A phenylalanine on one of the target's helices lay in the middle of the site, contacted by both helices of a 64-residue minibinder and by its C-terminal tail. The target was a DUF4440 domain-containing protein from unclassified Hyphomicrobiales, possibly just one domain of it. Nothing was measured: every structure and outcome here was a computed prediction.

Target sequence: MERSLLDCATAEIVERHEFFVRWYTDPSPDGAEFARSETAFDAEFVMVTPDGDAHGHAQVIEFLRGARGSADAGFRIAIEAVEPLWQGEDAILVGYVEAQQRDGLSTRRRSSALFVRSEAAPQGVAWRHLQETWLDMKT

Starting binder: MTQKEIDKEILKEIAIKFDEVIDRIKFLKERGLPGDEEEIERLKAELRELQREARRVAKDLHLF

A model of the two together, with the target as the first chain:
């Protein structure tokens, strides 16, 4: 039996955010590593940021390419509270919390991510949709 | 055009410039001539300036 969709998605969530930390903080990052990370995103991927802006696959990849080395050396991401929300035969919806430290500030966001089975993707699942909401106090 | 749309275009231009500088550094490292080390250090300083600009522009976009 293949790895469960939950195991694949959990590994992808963790590995991708570890890549973001390396990519955002390394002034001379490995371009082959970036190319492999591009395969993690489905061609129809959409991300909705905590501000409510929606970005398609090309926009997300262009952002990531331009953001290399764009964070301070203390930039950190921790992934918390990973849980399955729904699972089908070839797709899984996962919830998690992402804690960041950036520029000396701490933020947290709650994320809902849809993954689809993909043999081309590094962990066997590709990001299909991501929506995030701020967890800090908004009054 | 919104400020966020402007910022995304600026990041695209930064990415192009960053790649050009990286390719130049790779070229100089591969040929390995004496004296190239000073030019490589100048190019690395240019990369740091591009990264500072990217940091400024990317801060409010909240993509990852």
């Amino acid at each position: 039996m293949e790895r469960s969709l939950l195991d694949c998605a959990t590994a992808e969530i963790v590995e991708r955010h570890e890549f973001f930390v390396r990519w955002y903080t390394d002034p001379s990052p490995d371009g082959a590593e970036f190319a492999r990370s591009e395969t993690a995103f489905d061609a129809e991927f959409v991300m909705v940021t905590p501000d409510g802006d929606a970005h398609g696959h090309a926009q997300v990849i262009e952002f990531l390419r331009g953001a290399r080395g764009s964070a301070d050396a203390g930039f950190r991401i921790a992934i918390e509270a990973v849980e399955p929300l729904w699972q089908g035969e070839d797709a899984i919806l996962v919830g998690y919390v992402e804690a960041q430290q950036r520029d000396g500030l701490s933020t947290r966001r709650r994320s809902s991510a849809l993954f689809v089975r993909s043999e081309a993707a590094p962990q066997g699942v590709a990001w299909r949709h991501l929506q995030e909401t701020w967890l800090d106090m908004k009054t | 055009m919104t400020q966020k749309e402007i910022d995304k275009e600026i990041l695209k231009e930064i990415a192009i410039k960053f790649d050009e500088v990286i390719d130049r550094i790779k070229f100089l490292k591969e040929r390995g001539l004496p004296g190239d080390e000073e030019e490589i250090e100048r190019l690395k300083a240019e990369l740091r300036e591009l990264q500072r600009e990217a940091r400024r522009v990317a801060k409010d976009l909240h993509l990852f």

A script chose each trial's edits and applied them to the incumbent, the best binder so far.

## Trial 1

The edits were p.Ala15Arg/p.Ala58Val/p.Leu63Phe. Binder Ala15 had rested on target Arg65, Ala58 on target Phe63, and Leu63 on target Met47, Thr49, His55 and Phe63. This variant's predicted binding was weaker than the incumbent's. No reliable complex emerged; placing arginine beside target Arg65 may have caused repulsion.

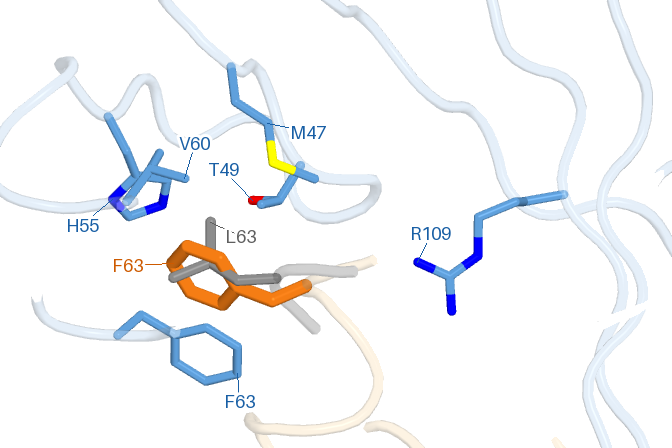
The p.Leu63Phe site, with the old side chain gray, the new one orange, and target residues including Met47, His55 and Phe63 blue. Only one of the repeated predictions is pictured each time, with dashes for its possible hydrogen bonds; the description keeps to bonds found in a majority of the models.

## Trial 2

In p.Ala58Ile/p.Leu63Phe, both original binder residues had contacted target Phe63, and the leucine's backbone had bonded to target Tyr24. Binding rose, per the model, and this variant became the incumbent. Binder Ile58 reached target Phe63 and Ala67. The new ring met target His55, Val60 and Phe63, with a backbone hydrogen bond to Arg109. Larger nonpolar side chains probably filled this patch better, which also suggested that trial 1 had suffered from its other edits.

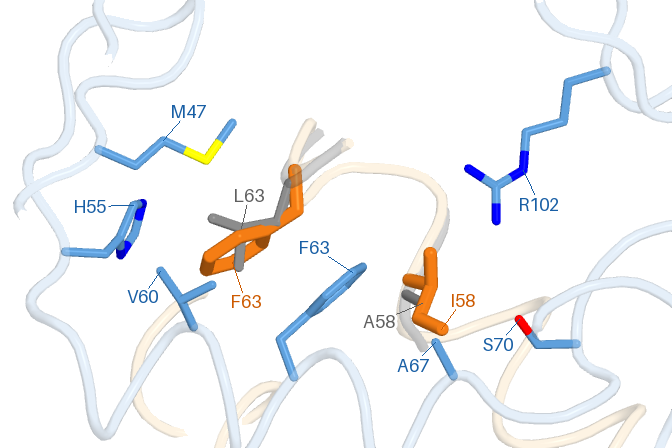
Edits p.Ala58Ile/p.Leu63Phe near target His55, Val60, Phe63 and Ala67.

## Trial 3

Next came p.Lys8Tyr/p.Ile58Phe/p.Phe63Ser. Binder Lys8 had grazed target His55 and Gln59, while the other two had flanked target Phe63. Against the incumbent, the edits sharply lowered predicted affinity. The binder could not be placed reliably, perhaps because serine left a nonpolar space empty.

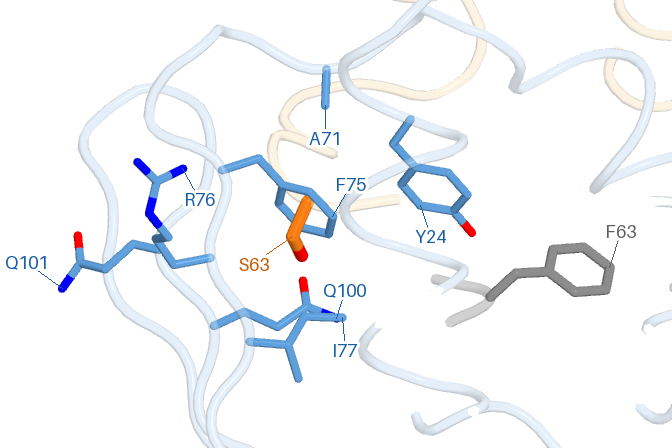
Edit p.Phe63Ser, overlaid on the earlier pose, with target Tyr24, Phe75 and Gln100.

## Trial 4

Before p.Phe18Asp/p.Arg55Trp, binder Phe18 had lain against target Pro27 and Arg68, and Arg55 against target Ser70 and Asp72. Modelled binding was severely impaired. The pose was uncertain, but tryptophan plausibly suited the acidic loop less well than arginine.

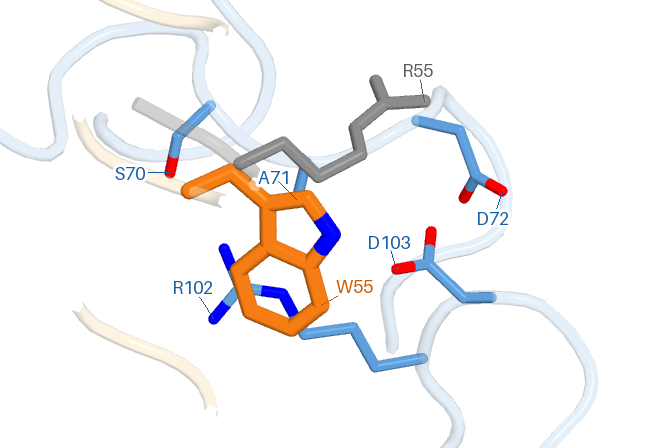
Edit p.Arg55Trp near target Ser70, Asp72 and Asp103.

## Trial 5

The edits were p.Lys4Arg/p.Ala54Ile/p.Lys59Gln. Binder Lys4 had formed salt bridges with target Asp51 and Asp53; Ala54 had brushed target Gly66 and Ser70, and Lys59 target Asp103. Predicted binding was far weaker than the incumbent's. Without a trustworthy structure, crowding at position 54 and lost charge at 59 remained guesses.

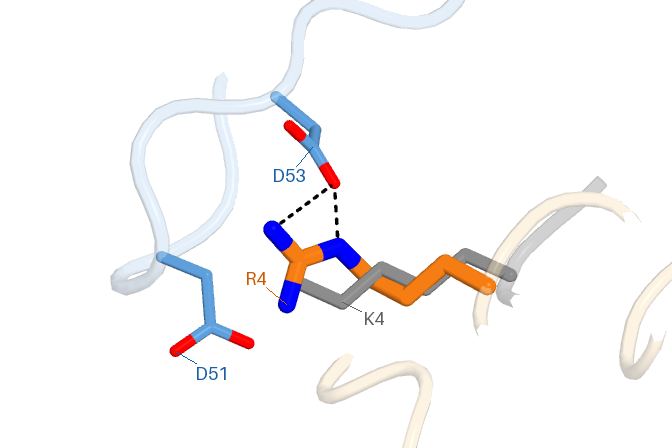
Edit p.Lys4Arg beside target Asp51 and Asp53.

## Trial 6

In p.Ala15Val/p.Phe64Met, binder Ala15 had touched target Arg65, and Phe64 had sat among target Phe20, Phe41, Met47, Val60 and Leu130. Binding dropped steeply, per the model. No convincing arrangement appeared. Flexible methionine may have filled the aromatic pocket poorly, or valine may have crowded the target helix.

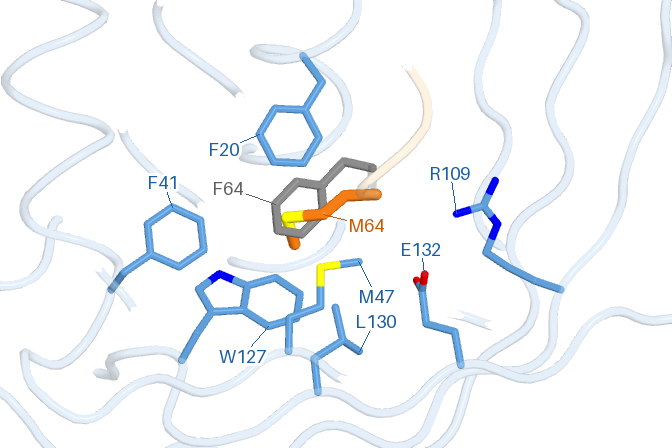
Edit p.Phe64Met near target Phe20, Phe41, Met47 and Leu130.

## Trial 7

Before p.Phe18Gln/p.His62Asn, binder Phe18 had contacted target Pro27 and Arg68. Binder His62 had leaned on target Asp51 and Trp134, its backbone bonded to Arg109. The edits greatly raised predicted affinity over the incumbent and were kept. Binder Gln18 hydrogen-bonded to target Gly66's backbone and still touched Arg68. Binder Asn62 retained the histidine's contacts and restored a hydrogen bond to target Asp51 lost in trial 2. Both amides seemed suited to these polar surroundings, though their contributions were inseparable.

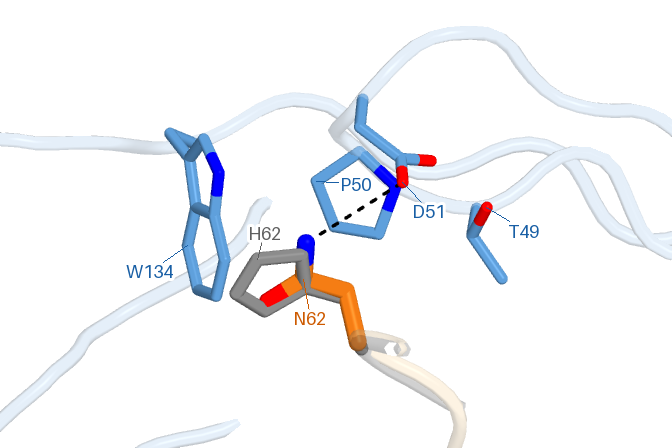
Edit p.His62Asn beside target Asp51 and Trp134.

## Trial 8

The edits were p.Asn62His/p.Phe63Pro. Binder Asn62 had bonded to target Asp51, and the neighbouring ring had covered target Thr49, His55, Val60 and Phe63. Computed binding was badly impaired. Histidine made only glancing contacts, proline reached just target Met47 and Phe63, and both backbone bonds to target Arg109 vanished. Proline's rigidity probably distorted the tail.

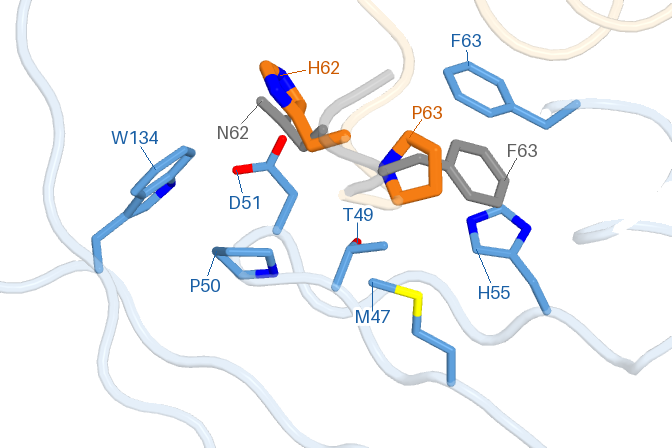
Edits p.Asn62His/p.Phe63Pro near target Met47, Asp51, Phe63 and Trp134.

## Trial 9

In p.Lys12Ile/p.Arg55Ile/p.Asp60Glu, binder Lys12 had touched target Glu62, Arg55 had paired with target Asp103, and Asp60 had skimmed target Asp51. The variant's predicted binding fell far below the incumbent's. Its placement was unreliable; removing positive charges that faced acidic residues was a likely cause.

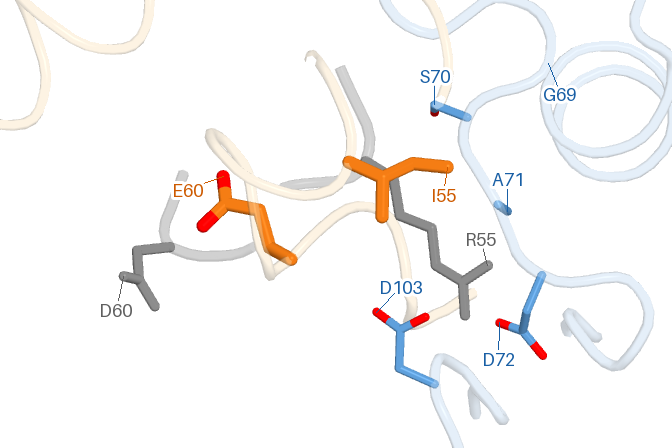
Edits p.Arg55Ile/p.Asp60Glu, overlaid on the earlier pose, with target Ser70, Asp72 and Asp103.

## Trial 10

Before p.Ile58Ala/p.Phe63Gly, binder Ile58 had met target Phe63 and Ala67, and binder Phe63 the patch around target Val60. Binding dropped heavily, per the model. Alanine merely brushed target Arg102, and glycine kept only the backbone bond to target Arg109. That bond apparently could not compensate for the missing nonpolar bulk.

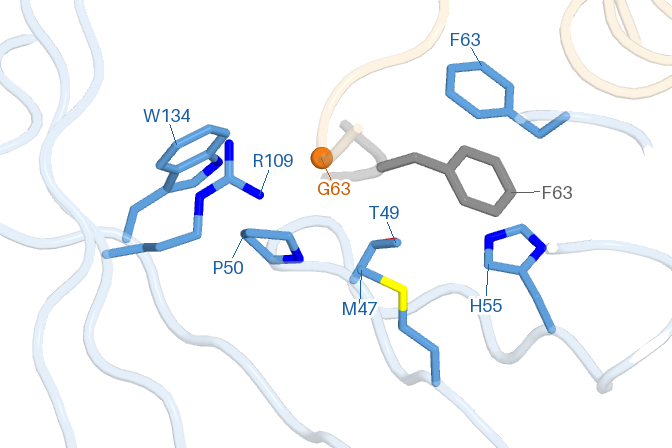
Edit p.Phe63Gly near target Thr49, His55, Phe63 and Arg109.

## Trial 11

Next came p.Arg55Thr/p.Leu61Arg/p.Phe64Lys. Binder Arg55 had paired with target Asp103, Leu61 had touched target Phe63, and Phe64 had occupied the aromatic pocket. Expected affinity ended far beneath the incumbent's. No dependable pose resulted, consistent with the cost of burying charges in nonpolar surroundings.

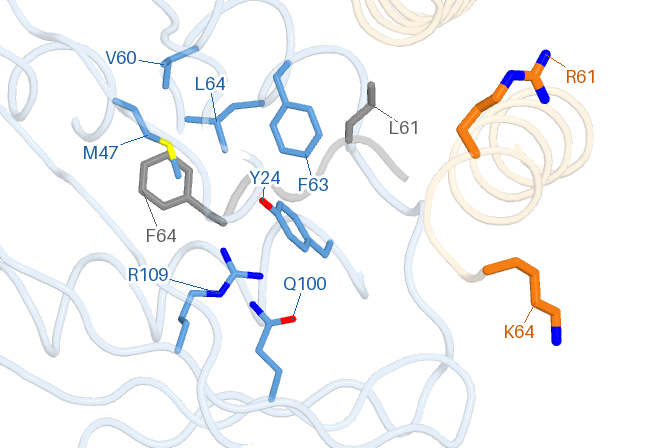
Edits p.Leu61Arg/p.Phe64Lys, overlaid on the earlier pose, with target Met47, Val60 and Phe63.

## Trial 12

In p.Ala15Gly/p.Leu33Glu/p.Ala54Gly, binder Ala15 had rested on target Arg65, Leu33 had lacked a steady contact, and Ala54 had grazed target Gly66 and Ser70. Predicted binding improved, making this the incumbent. The glycines touched the target only lightly, and the glutamate made no lasting contact. Elsewhere, binder Lys8 gained a hydrogen bond to target His55 and Lys12 a salt bridge to target Glu62, while Gln18 lost its bond to target Gly66. Smaller residues may have let the helices settle differently, but the edited residues' own contacts did not explain the gain.

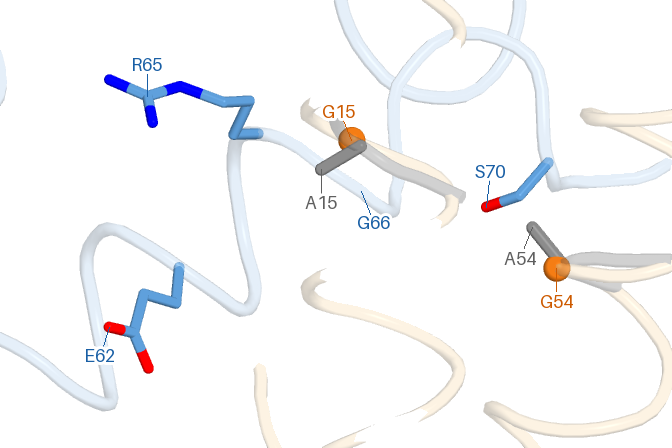
Edits p.Ala15Gly/p.Ala54Gly near target Arg65, Gly66 and Ser70.

## Trial 13

The edits were p.Ile58Ala/p.Asn62Arg/p.Phe63Ile. Binder residues 58 and 63 had flanked target Phe63, and Asn62 had bonded to target Asp51 and Arg109. Modelled binding was weaker than the incumbent's. Arginine formed a salt bridge with target Asp51 and isoleucine kept the ring's packing partners, but alanine missed target Ala67 and the backbone bonds to target Arg109 disappeared. These losses probably outweighed the new charge pair.

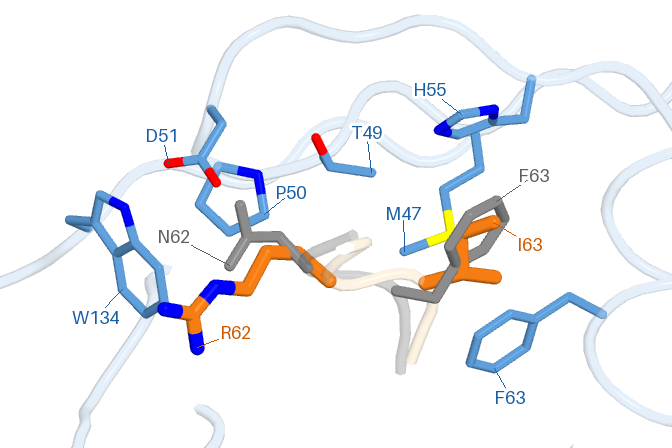
Edits p.Asn62Arg/p.Phe63Ile near target Asp51, His55, Phe63 and Trp134.

## Trial 14

Before p.Lys4Glu/p.Arg55Tyr/p.Lys59Arg, binder Lys4 had paired with target Asp51 and Asp53, and both Arg55 and Lys59 with target Asp103. Binding plunged, per the model. The complex was too uncertain to interpret, although glutamate facing aspartates would be expected to repel them.

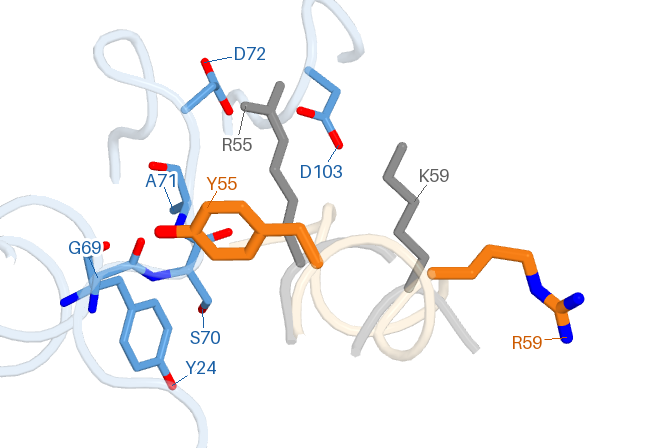
Edits p.Arg55Tyr/p.Lys59Arg, overlaid on the earlier pose, with target Ser70, Asp72 and Asp103.

## Trial 15

In p.Leu11Ser/p.Lys12Tyr/p.Gln51Asn, binder Leu11 had covered target Phe63 and Gly66, Lys12 had paired with target Glu62, and Gln51 had bonded to target Pro27's backbone. The edits greatly lowered predicted affinity relative to the incumbent. No credible pose emerged; lost packing, lost charge and shorter reach were all candidates.

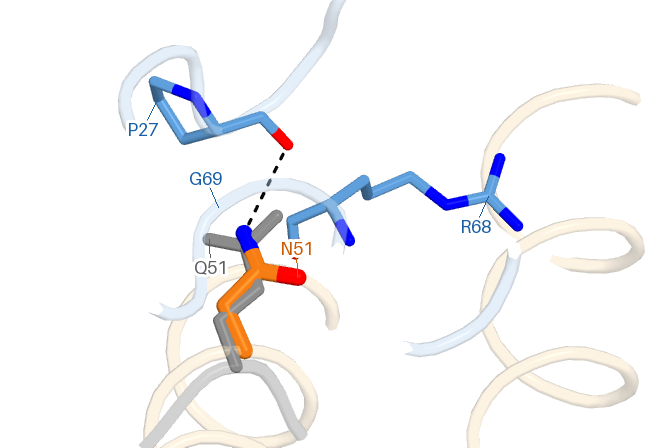
Edit p.Gln51Asn near target Pro27, Arg68 and Gly69.

## Trial 16

Next came p.Gly15Gln/p.Ile16Tyr/p.Arg55Gln. Binder Gly15 and Ile16 had skimmed target Arg65, and Arg55 had paired with target Asp103. Computed binding was strongly impaired, with no reliable placement. Added bulk against the target helix, or the missing charge, might have been responsible.

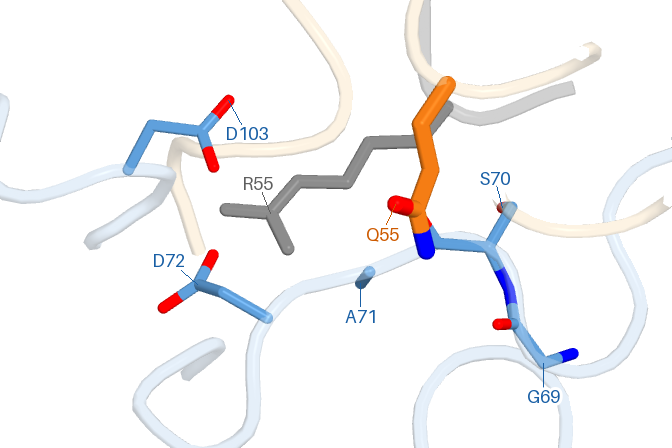
Edit p.Arg55Gln, overlaid on the earlier pose, with target Ser70, Asp72 and Asp103.

## Trial 17

Before p.Lys59Trp/p.Asn62Arg, binder Lys59 had formed a salt bridge with target Asp103, and Asn62 a hydrogen bond with target Asp51. The variant's predicted binding was weaker than the incumbent's. Tryptophan lay on target Arg102 and Leu105. Arginine touched target Asp51 and Trp134 and kept the backbone bond to Arg109. Packing apparently did not repay the lost polar pairings.

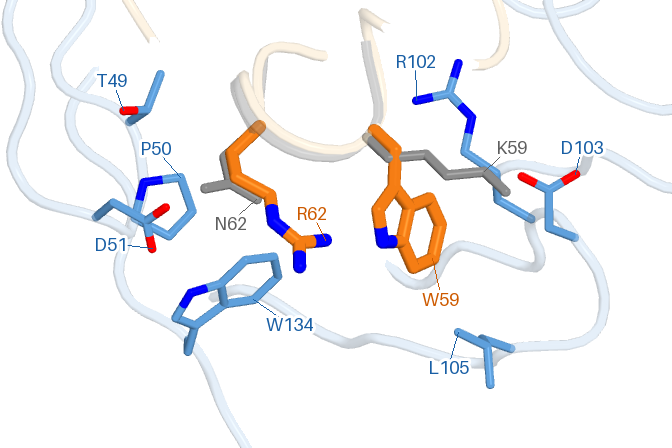
Edits p.Lys59Trp/p.Asn62Arg near target Asp51, Arg102, Leu105 and Trp134.

## Trial 18

In p.Lys8Asn/p.Arg55Met/p.Phe64Ser, binder Lys8 had bonded to target His55, Arg55 had paired with target Asp103, and Phe64 had filled the aromatic pocket. Binding fell sharply, per the model. The pose was unresolved, but serine would presumably have left the pocket largely vacant.

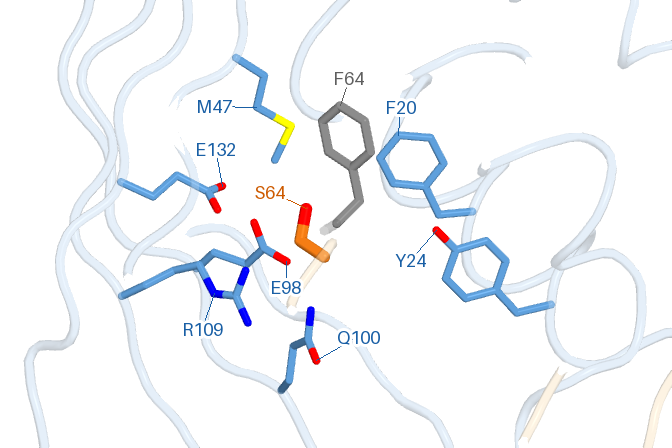
Edit p.Phe64Ser near target Phe20, Tyr24 and Met47.

## Trial 19

The edits were p.Leu47Lys/p.Ile58Leu. Binder Leu47 had brushed target Pro27, and Ile58 had spanned target Phe63 and Ala67. Against the incumbent, predicted affinity was much lower. Lysine found no steady partner, and leucine touched only target Ala67. Binder Gln51 also lost target Pro27, and Lys8 its bond to target His55. Isoleucine's branching may have fitted better, though the lysine could equally have disturbed the helix.

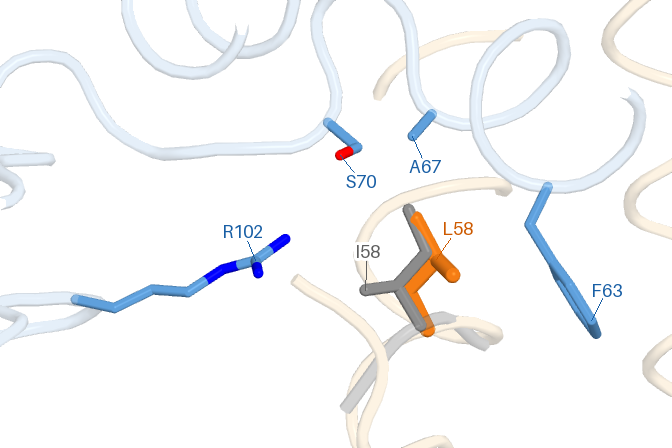
Edit p.Ile58Leu near target Phe63 and Ala67.

## The resulting design

The best design was the trial 12 variant, carrying p.Ala15Gly/p.Phe18Gln/p.Leu33Glu/p.Ala54Gly/p.Ala58Ile/p.His62Asn/p.Leu63Phe. It had a confidently modelled interface and was predicted to bind far better than the starting binder.

Final binder: MTQKEIDKEILKEIGIKQDEVIDRIKFLKERGEPGDEEEIERLKAELRELQREGRRVIKDLNFF

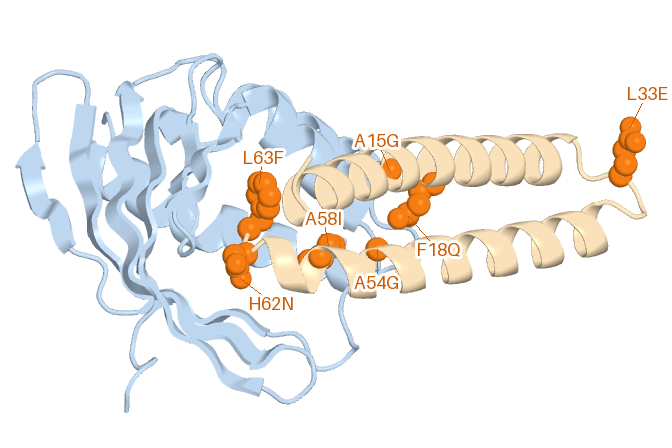
The final complex, with the target pale blue, the binder pale orange, and side chains changed from the start as orange spheres.

## What the target asked of a binder

Because edits always came in groups, preferences at single positions remained inferences. The predictions favored a nonpolar centre: binder Phe64 in the pocket of target Phe20, Phe41, Met47, Val60 and Leu130, with binder Leu11, Ile58 and Phe63 around target Phe63. The tail's backbone was secured by hydrogen bonds to target Tyr24, Arg102 and Arg109.

Around that centre, they favored complementary charges: binder Lys4 for target Asp51 and Asp53, Lys12 for target Glu62, Arg55 and Lys59 for target Asp103, and Asp19 for target Arg65 and Arg68. Hydrogen-bonding side chains completed the rim, with binder Lys8 at target His55, Gln18 at target Arg68's backbone, Gln51 at target Pro27's backbone, and Asn62 at target Asp51.

The predictions argued against enlarging binder positions 15 and 54, replacing Arg55 with an uncharged residue, putting arginine at 62, or giving up the isoleucine at 58 and the aromatic rings at 63 and 64.